# Shaping an antibody Fv against a DUF2188 domain

A glutamate on one of the target's loops sits beside both an arginine and an aspartate of the antibody, at a site that also spans strands and a helical face. The target is a DUF2188 domain-containing protein from a Deltaproteobacteria bacterium, possibly just one domain of it. All structures and outcomes here come from computer prediction, and none has been measured.

Target sequence: MPEIKARIFEGHKFMWDGKEYPDQEQALKALKAYQEQNFEAKLVEEEGIFHIYTRRLVKEVVVEGKS

Starting Fv: VH: QVQLPESGPRLVKPSETLSLTCSVSGESINLEDLYWTWIRQHPGKGLEWIGNIYYNGRTDYSPSLKTRLTISIDTSKNQFYLRLNSATAADTAVYYCARGVGSFSSRGPIYYGMDVWGQGTTVTVSS VL: DIVMTQSPLSLPVTPGEPASISCRSSQSFLKKKRKGLADWYLQKPGQSPQLLIYLTLLRASGVPDRFSGSGSGTYFTLKISRVEAEDVGVYYCMQSFNRTFTFGQGTKVEIK

The two are predicted to dock like this:
């Protein structure tokens, strides 16, 4: 039964995506796909299974300038 | 915004202890998923990892420096420290502190890189 | 001890052209189900290092998409699809193994 799981990374709450990844290569591809979709994502390995925890990244439009 | 200024004496005499402080601002040092790092760079050379410390005081040290090295943390001051005993001219370098993120489990850590670095401080070991 | 070997050590580039840097680990990271992973750092002239790529594939926050990483195990590549003048500096790969970190010797990228 998939449950809502959360973990804290960098002081922010990340939510489990509900999937189990038995393969590091596939987990890394999923991690990259989340990043491309404006999520922050963290990979954890427990007992040979990879879990991905995500947080939606809220983007601000950056106007040109140095500061 | 997280900042990591390094501080300490810039001139150290041979055989004395090299001591540096990294002051963390903008974030608590007392977070389970973070690790705090010392790195140095000799003149004209590349980066050399010194060691890591975690919120709970656990350390991991470079094997080449381990016998002279102590890294410590004070969560109440939001600082971590480097001590390198018996300094020689070979310890002359720019010293950086840095922050990294990791996930820690029974299978061991996954390290996500060191994403925040201090500005670096030059330490010269000379008579 | 782990050695991370970068190639080339010096890389003169022309702005607008692609660039590629490789990094090879002396250690096979085949324990259990984990294969070796690498980070990439850039140190621009007069600056502290900055993280470009972590976990071999992922760009750090604020890193332009012209930077990409690939590889697995013991061989890793950083690519810049179109070099810009601000990309000059020394590039370092880094790998963790048994809770210790090892940097490559660096690749100096400069404008020809």
């Amino acid at each position: 039964m998939p449950e809502i799981k959360a973990r804290i990374f960098e002081g922010h709450k990340f939510m489990w995506d509900g999937k189990e990844y038995p393969d590091q290569e596939q987990a890394l591809k999923a991690l990259k796909a989340y990043q491309e979709q404006n999520f922050e994502a963290k990979l954890v390995e427990e007992e040979g299974i990879f879990h991905i925890y995500t947080r939606r990244l809220v983007k601000e439009v950056v106007v040109e300038g140095k500061s | 915004q997280v900042q990591l200024p390094e501080s300490g004496p810039r001139l150290v005499k041979p055989s004395e202890t090299l001591s540096l402080t990294c002051s963390v601002s903008g974030e608590s040092i007392n977070l389970e998923d973070l690790y705090w790092t010392w790195i140095r760079q000799h003149p004209g050379k590349g980066l050399e990892w010194i060691g890591n410390i975690y919120y709970n005081g656990r350390t991991d040290y470079s094997p080449s420096l381990k016998t002279r090295l102590t890294i410590s943390i004070d969560t109440s001051k939001n600082q971590f420290y480097l001590r390198l005993n018996s300094a020689t001219a070979a310890d002359t370098a720019v010293y950086y502190c840095a922050r990294g993120v990791g996930s820690f489990s029974s299978r061991g850590p996954i390290y996500y890189g060191m994403d925040v670095w201090g500005q670096g401080t030059t330490v010269t070991v000379s008579s | 001890d782990i050695v991370m070997t970068q190639s080339p050590l010096s890389l003169p580039v022309t702005p607008g052209e692609p660039a590629s840097i490789s990094c090879r680990s002396s250690q096979s990271f085949l324990k259990k189900k984990r294969k070796g992973l690498a980070d990439w750092y850039l140190q621009k002239p007069g600056q502290s290092p900055q993280l470009l790529i972590y976990l071999t594939l992922l760009r750090a926050s604020g890193v332009p998409d012209r930077f990409s990483g690939s590889g697995s195990g013991t061989y890793f590549t950083l690519k810049i699809s179109r070099v810009e003048a601000e990309d000059v500096g020394v590039y370092y790969c880094m790998q963790s193994f048994n809770r210790t970190f090892t940097f490559g010797q660096g690749t100096k990228v400069e404008i020809k």

Numbering is sequential along each chain. Antibody residues are marked heavy or light, and unmarked residues belong to the target. Initially, the heavy chain meets Phe9, Glu10 and the strand around Leu43, while light CDR-L2 lies against helical Leu28, Leu31, Lys32 and Gln35. Each design is compared with the incumbent, the best so far.

## 1. Light Y54H

Q: What does light Y54H do in the framework beside CDR-L2?

A: Predicted affinity is essentially unchanged. Light Tyr54 only grazes Gln35, and the smaller histidine makes no lasting contact, so there is probably little to lose. The starting design remains the incumbent.

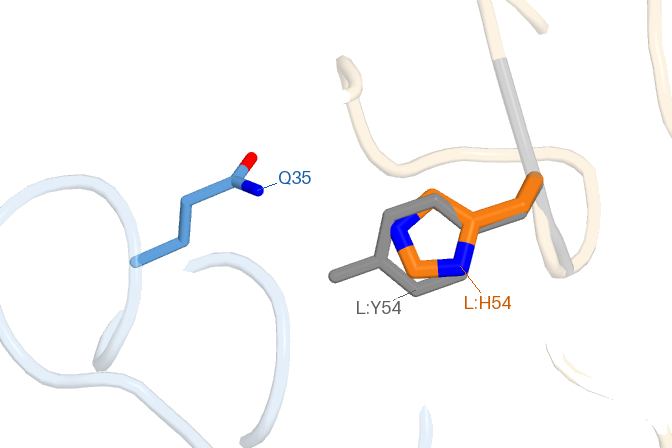
Light Y54H near Gln35, with the old side chain gray, the new one orange and target residues blue. Only one of the repeated predictions is pictured each time, with dashes for its possible hydrogen bonds; a bond that most other predictions lack is treated as absent in the text.

## 2. Heavy R99Y

Q: How does heavy R99Y fare in CDR-H3?

A: It brings a large predicted loss and is dropped. Heavy Arg99 forms a salt bridge with Glu10, whereas tyrosine makes no stable target contact. Light Lys33 also loses its hydrogen bond to the Gly48 backbone. Removing the positive charge may leave Glu10 exposed to repulsion from nearby heavy Asp115.

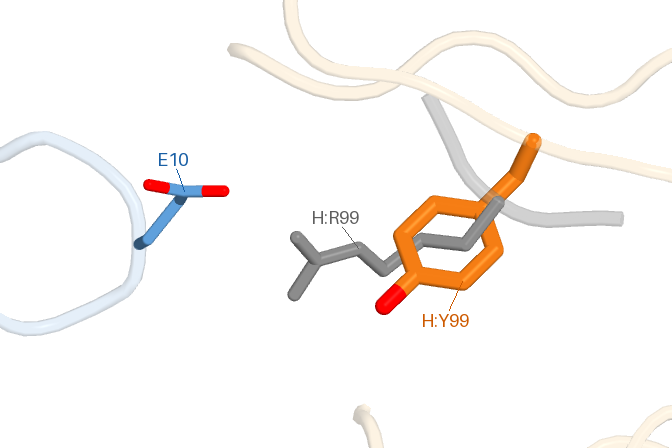
Heavy R99Y, shown with Glu10.

## 3. Heavy L34Y

Q: What follows from heavy L34Y in CDR-H1?

A: The design is predicted to bind about as well, so the incumbent stays. Tyrosine rests against Glu10, which leucine only brushes, and heavy Asp33 packs there too, but the heavy Arg99 salt bridge disappears. The new packing may offset that loss. Breaking the bridge is thus not always costly, and may not fully explain design 2.

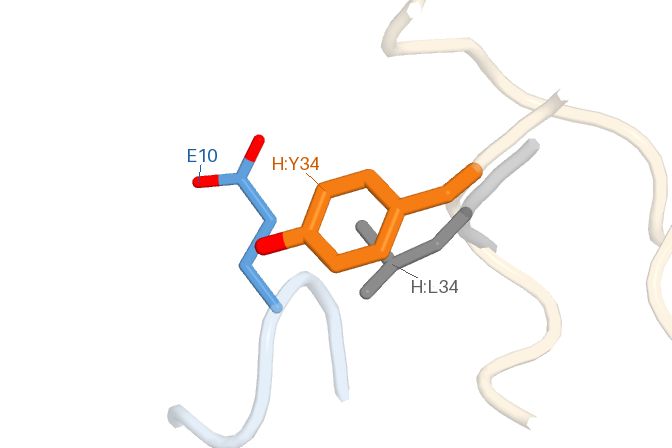
Heavy L34Y, shown with Glu10.

## 4. Heavy L31R

Q: What is the effect of heavy L31R, also in CDR-H1?

A: Predicted affinity is lower, and the substitution is discarded. Heavy Leu31 has no regular target contact, and arginine reaches Glu10 but forms no salt bridge. Meanwhile, heavy Ser103 loses its hydrogen bond to the Leu43 backbone, and heavy Ile110 replaces heavy Arg107 against Glu45. This rearrangement of CDR-H3 may cost more than the new contact provides.

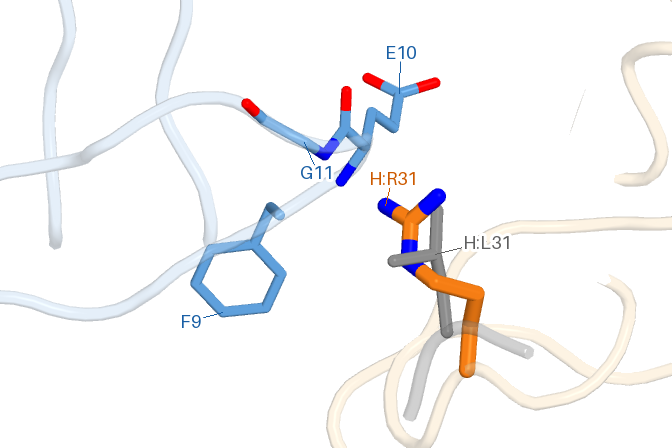
Heavy L31R, shown with Phe9, Glu10 and Gly11.

## 5. Heavy L31Y

Q: And heavy L31Y at the same position?

A: There is no clear predicted change, and leucine stays. The ring lies against Gly11, where leucine makes no contact, to no evident benefit. Since tyrosine fits, size alone seems unlikely to explain the arginine result.

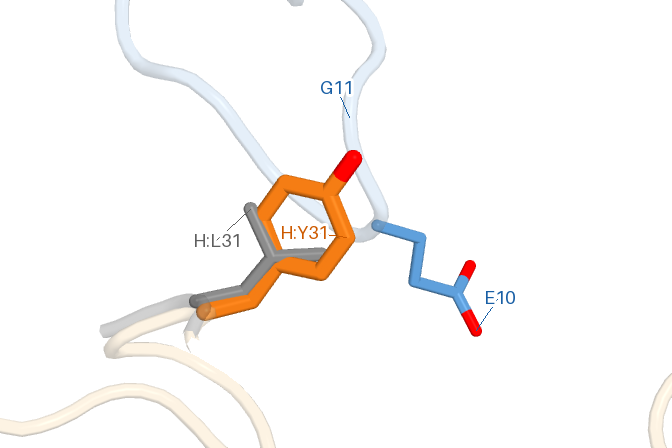
Heavy L31Y, shown with Glu10 and Gly11.

## 6. Light L58M

Q: How does light L58M fare in CDR-L2?

A: It gives a predicted gain and becomes the incumbent. Both side chains contact Leu31, Lys32 and Gln35, so the contacts alone do not explain the difference. Methionine is unbranched and flexible, and may settle more closely against this helical surface while remaining nonpolar.

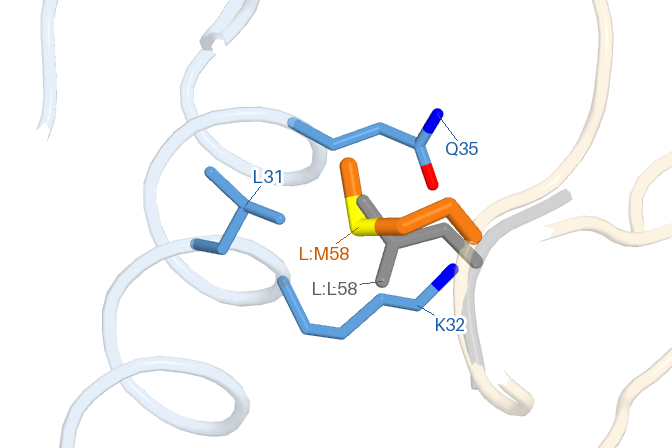
Light L58M, shown with Leu31, Lys32 and Gln35.

## 7. Heavy G108S

Q: What does heavy G108S do in CDR-H3?

A: The design is predicted to bind better and takes over as incumbent, keeping light Met58. Glycine makes no persistent contact, whereas serine sits against Glu45, as heavy Ile110 now does. Heavy Ser105 trades its hydrogen bond to the Glu45 backbone for one to Arg7, and heavy Ser106 takes up that backbone. Heavy Arg107 leaves Glu45, and the bond from light Lys33 to Gly48 is lost. Serine, being less flexible than glycine, may favor a loop shape that better fits the strand.

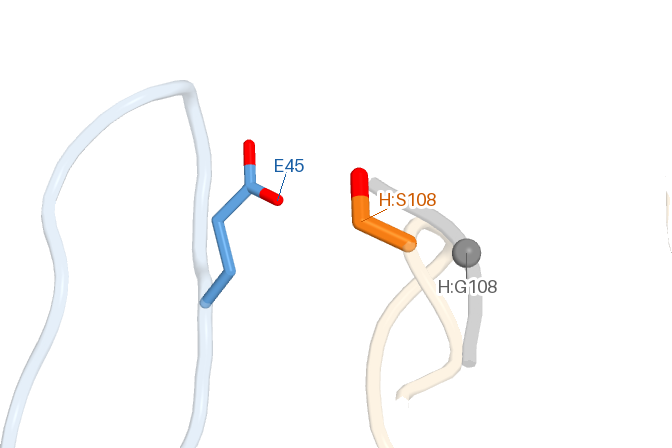
Heavy G108S, shown with Glu45.

## 8. Heavy I110P

Q: What happens with heavy I110P, further along that loop?

A: Predicted affinity is much lower, so isoleucine is retained. Heavy Ile110 covers Leu43, Val44 and Glu45, while proline only skims Leu43. The hydrogen bonds from heavy Ser105 to Arg7 and heavy Ser106 to Glu45 also vanish. New packing of heavy Pro109 against Val44 and light Leu55 against Leu28 does not compensate. Proline probably both removes hydrophobic reach and distorts the loop.

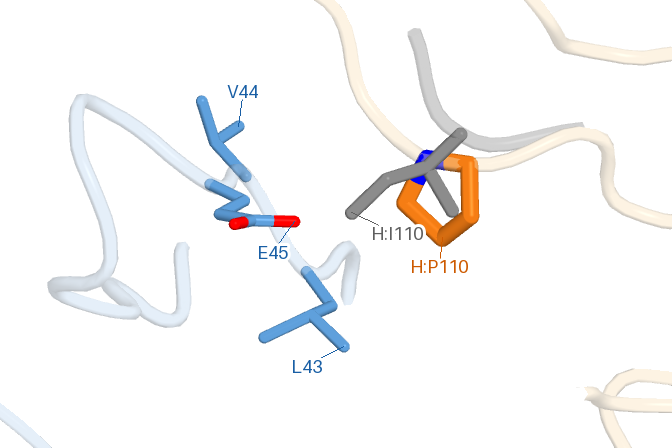
Heavy I110P, shown with Leu43, Val44 and Glu45.

## 9. Heavy S103A

Q: How does heavy S103A in CDR-H3 compare?

A: Predicted binding is about level, and the incumbent holds. Heavy Ser103 is by now only loosely in touch with Leu43 and Val44, and alanine nestles against Val44. Heavy Ser108 switches from packing against Glu45 to hydrogen bonding with it. The hydroxyl at heavy position 103 appears dispensable here.

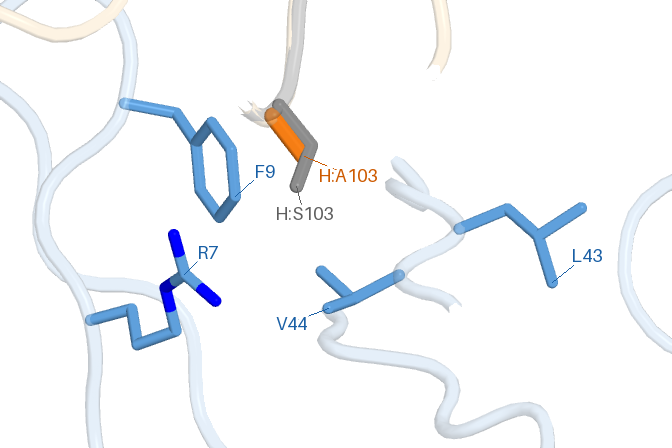
Heavy S103A, shown with Arg7, Phe9, Leu43 and Val44.

## 10. Light M58Q

Q: What does light M58Q do against the helix?

A: The result is a large predicted loss, and methionine stays. Glutamine still touches Leu31 and Lys32 and adds hydrogen bonds to the Leu28 and Lys32 backbones, but gives up Gln35. Neighboring light Leu57 loses both its packing and its backbone hydrogen bond with Lys32. A polar amide seems a poor exchange for nonpolar packing here, even when it finds partners.

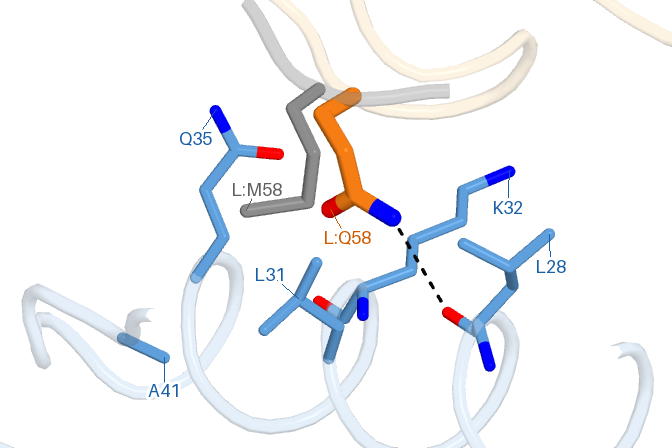
Light M58Q, shown with Leu28, Leu31, Lys32, Gln35 and Ala41.

## 11. Light M58W

Q: And light M58W?

A: This design is predicted to bind far worse and is set aside. Tryptophan keeps Leu31 and Gln35, leaves Lys32, and extends to Tyr34, Phe39, Glu40 and Ala41. Light Lys33 gains contacts with Asp23 and Gln24, and light Tyr54 bonds to Lys42. However, the backbone hydrogen bonds from light Leu57 to Lys32 and light Arg59 to Gln35 break, as does the heavy Arg99 salt bridge. The bulky ring probably shifts the whole antibody out of its earlier fit.

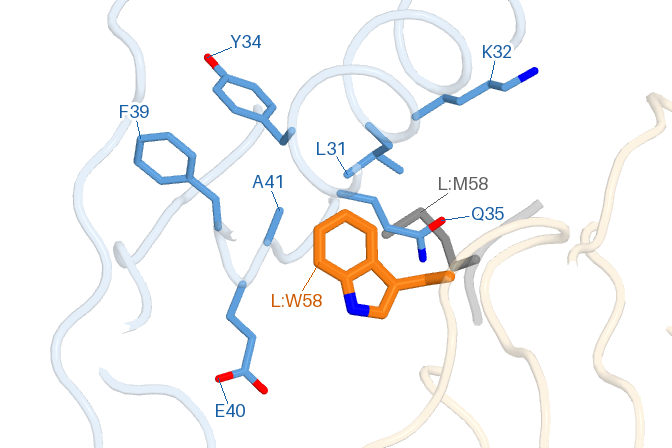
Light M58W, shown with Leu31, Lys32, Tyr34, Gln35, Phe39, Glu40 and Ala41.

## 12. Light L55T

Q: What comes of light L55T in CDR-L2?

A: Predicted affinity hardly moves, leaving the incumbent in place. Leucine lightly touches Leu28 and Leu31, whereas threonine packs against Leu31 and Leu43. Heavy Ser106 gains contact with Glu46, heavy Tyr112 with Leu43, and light Tyr54 bonds to Lys42, but light Met58 slips off Lys32. These changes may roughly cancel.

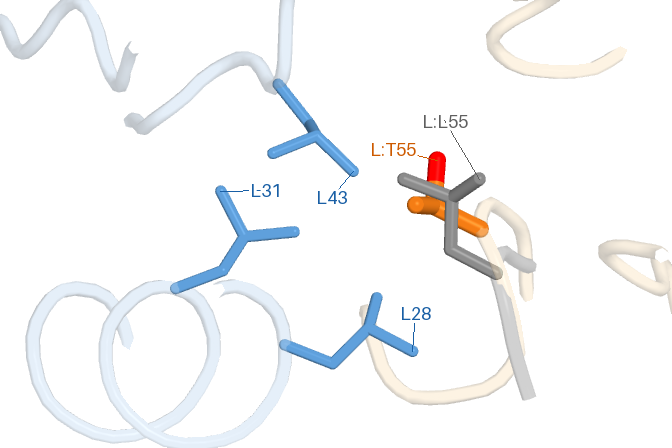
Light L55T, shown with Leu28, Leu31 and Leu43.

## 13. Light L57W

Q: How does light L57W fare in the same loop?

A: Predicted affinity is far lower, and the substitution is rejected. Light Leu57 lies against Leu28 and Lys32, with its backbone hydrogen bonded to Lys32. Tryptophan keeps only Leu28, which light Leu55 now also contacts. The larger ring may pry the loop away from Lys32. Designs 10 and 11 lose the same hydrogen bond, suggesting that it marks a well-seated loop.

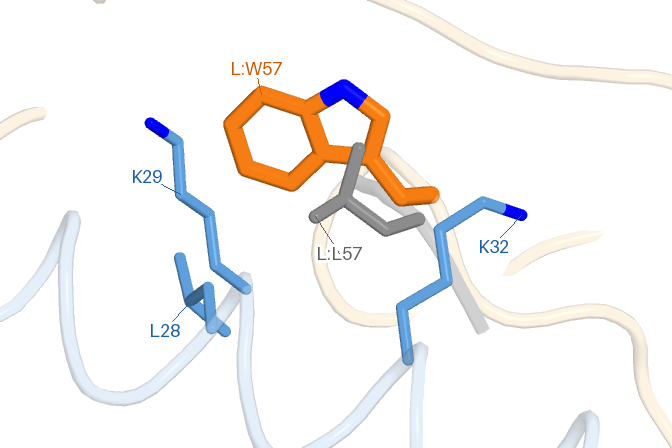
Light L57W, shown with Leu28, Lys29 and Lys32.

## 14. Light K33Q

Q: What is the effect of light K33Q in CDR-L1?

A: The prediction is much the same, so lysine remains. In the incumbent it makes only glancing contact with Pro22, Gln24, Gly48 and Phe50, and glutamine just brushes Pro22 and Gln24. The charge at this position seems to contribute little.

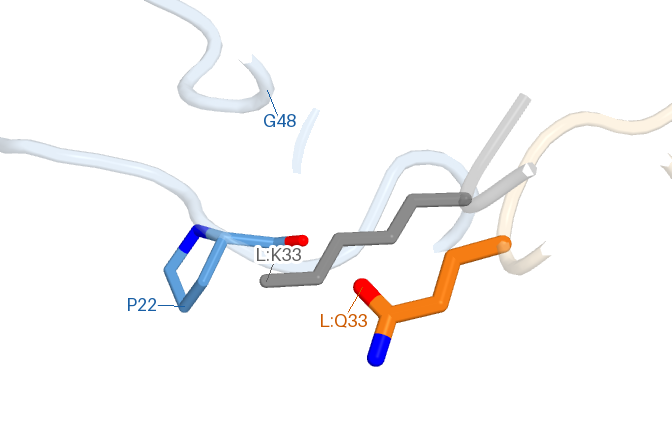
Light K33Q, shown with Pro22 and Gly48.

## 15. Heavy Y112H

Q: What does heavy Y112H do in CDR-H3?

A: Predicted affinity is higher, making this the new incumbent. Histidine preserves tyrosine's contact with Lys42 and its hydrogen bond to the Leu43 backbone, while exchanging packing against Phe9 for packing against Leu43. The smaller ring may sit more snugly along the strand.

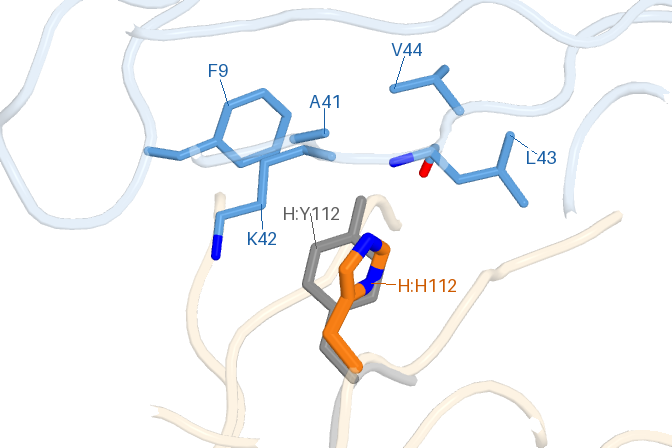
Heavy Y112H, shown with Phe9, Ala41, Lys42, Leu43 and Val44.

## The best design

The best design combines light L58M, heavy G108S and heavy Y112H. It is predicted to bind far better than the starting Fv, with a confidently modelled interface.

Final Fv: VH: QVQLPESGPRLVKPSETLSLTCSVSGESINLEDLYWTWIRQHPGKGLEWIGNIYYNGRTDYSPSLKTRLTISIDTSKNQFYLRLNSATAADTAVYYCARGVGSFSSRSPIYHGMDVWGQGTTVTVSS VL: DIVMTQSPLSLPVTPGEPASISCRSSQSFLKKKRKGLADWYLQKPGQSPQLLIYLTLMRASGVPDRFSGSGSGTYFTLKISRVEAEDVGVYYCMQSFNRTFTFGQGTKVEIK

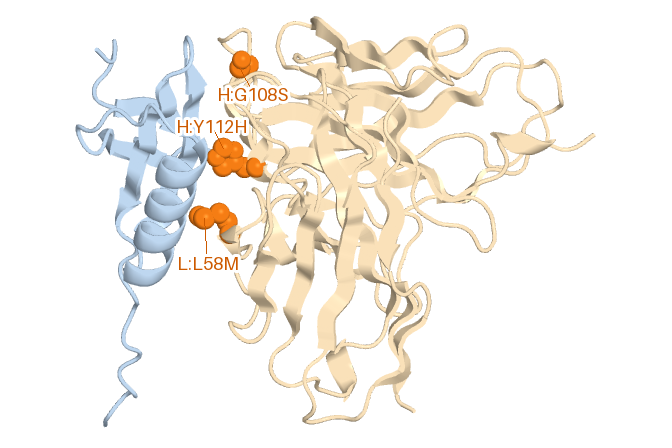
The whole final complex, with the target pale blue, the binder pale orange and side chains that differ from the start as orange spheres.

## What this target wants

Along the strand from Lys42 to Glu46, the predictions favor hydrophobic cover combined with compact polar groups. Heavy Ile110 covers Leu43, Val44, Glu45 and Phe50, and heavy His112 hydrogen bonds to the Leu43 backbone. Glu45 receives hydrogen bonds from heavy Ser106 and heavy Ser108, and a salt bridge from light Arg34, a position left untested.

On the helix, they favor medium-sized nonpolar side chains: leucine at light 57 and methionine at light 58. The backbone hydrogen bonds from CDR-L2 to Lys32 and Gln35 appear worth preserving. Beside Glu10, they favor keeping arginine at heavy 99.

The substitutions to avoid, by these predictions, are tryptophan at light 57 or 58, glutamine at light 58, proline at heavy 110, tyrosine at heavy 99 and arginine at heavy 31. Light 33, 54 and 55 and heavy 34 and 103 tolerate the alternatives tried. Extra contacts alone do not ensure a predicted gain, especially when they displace existing ones.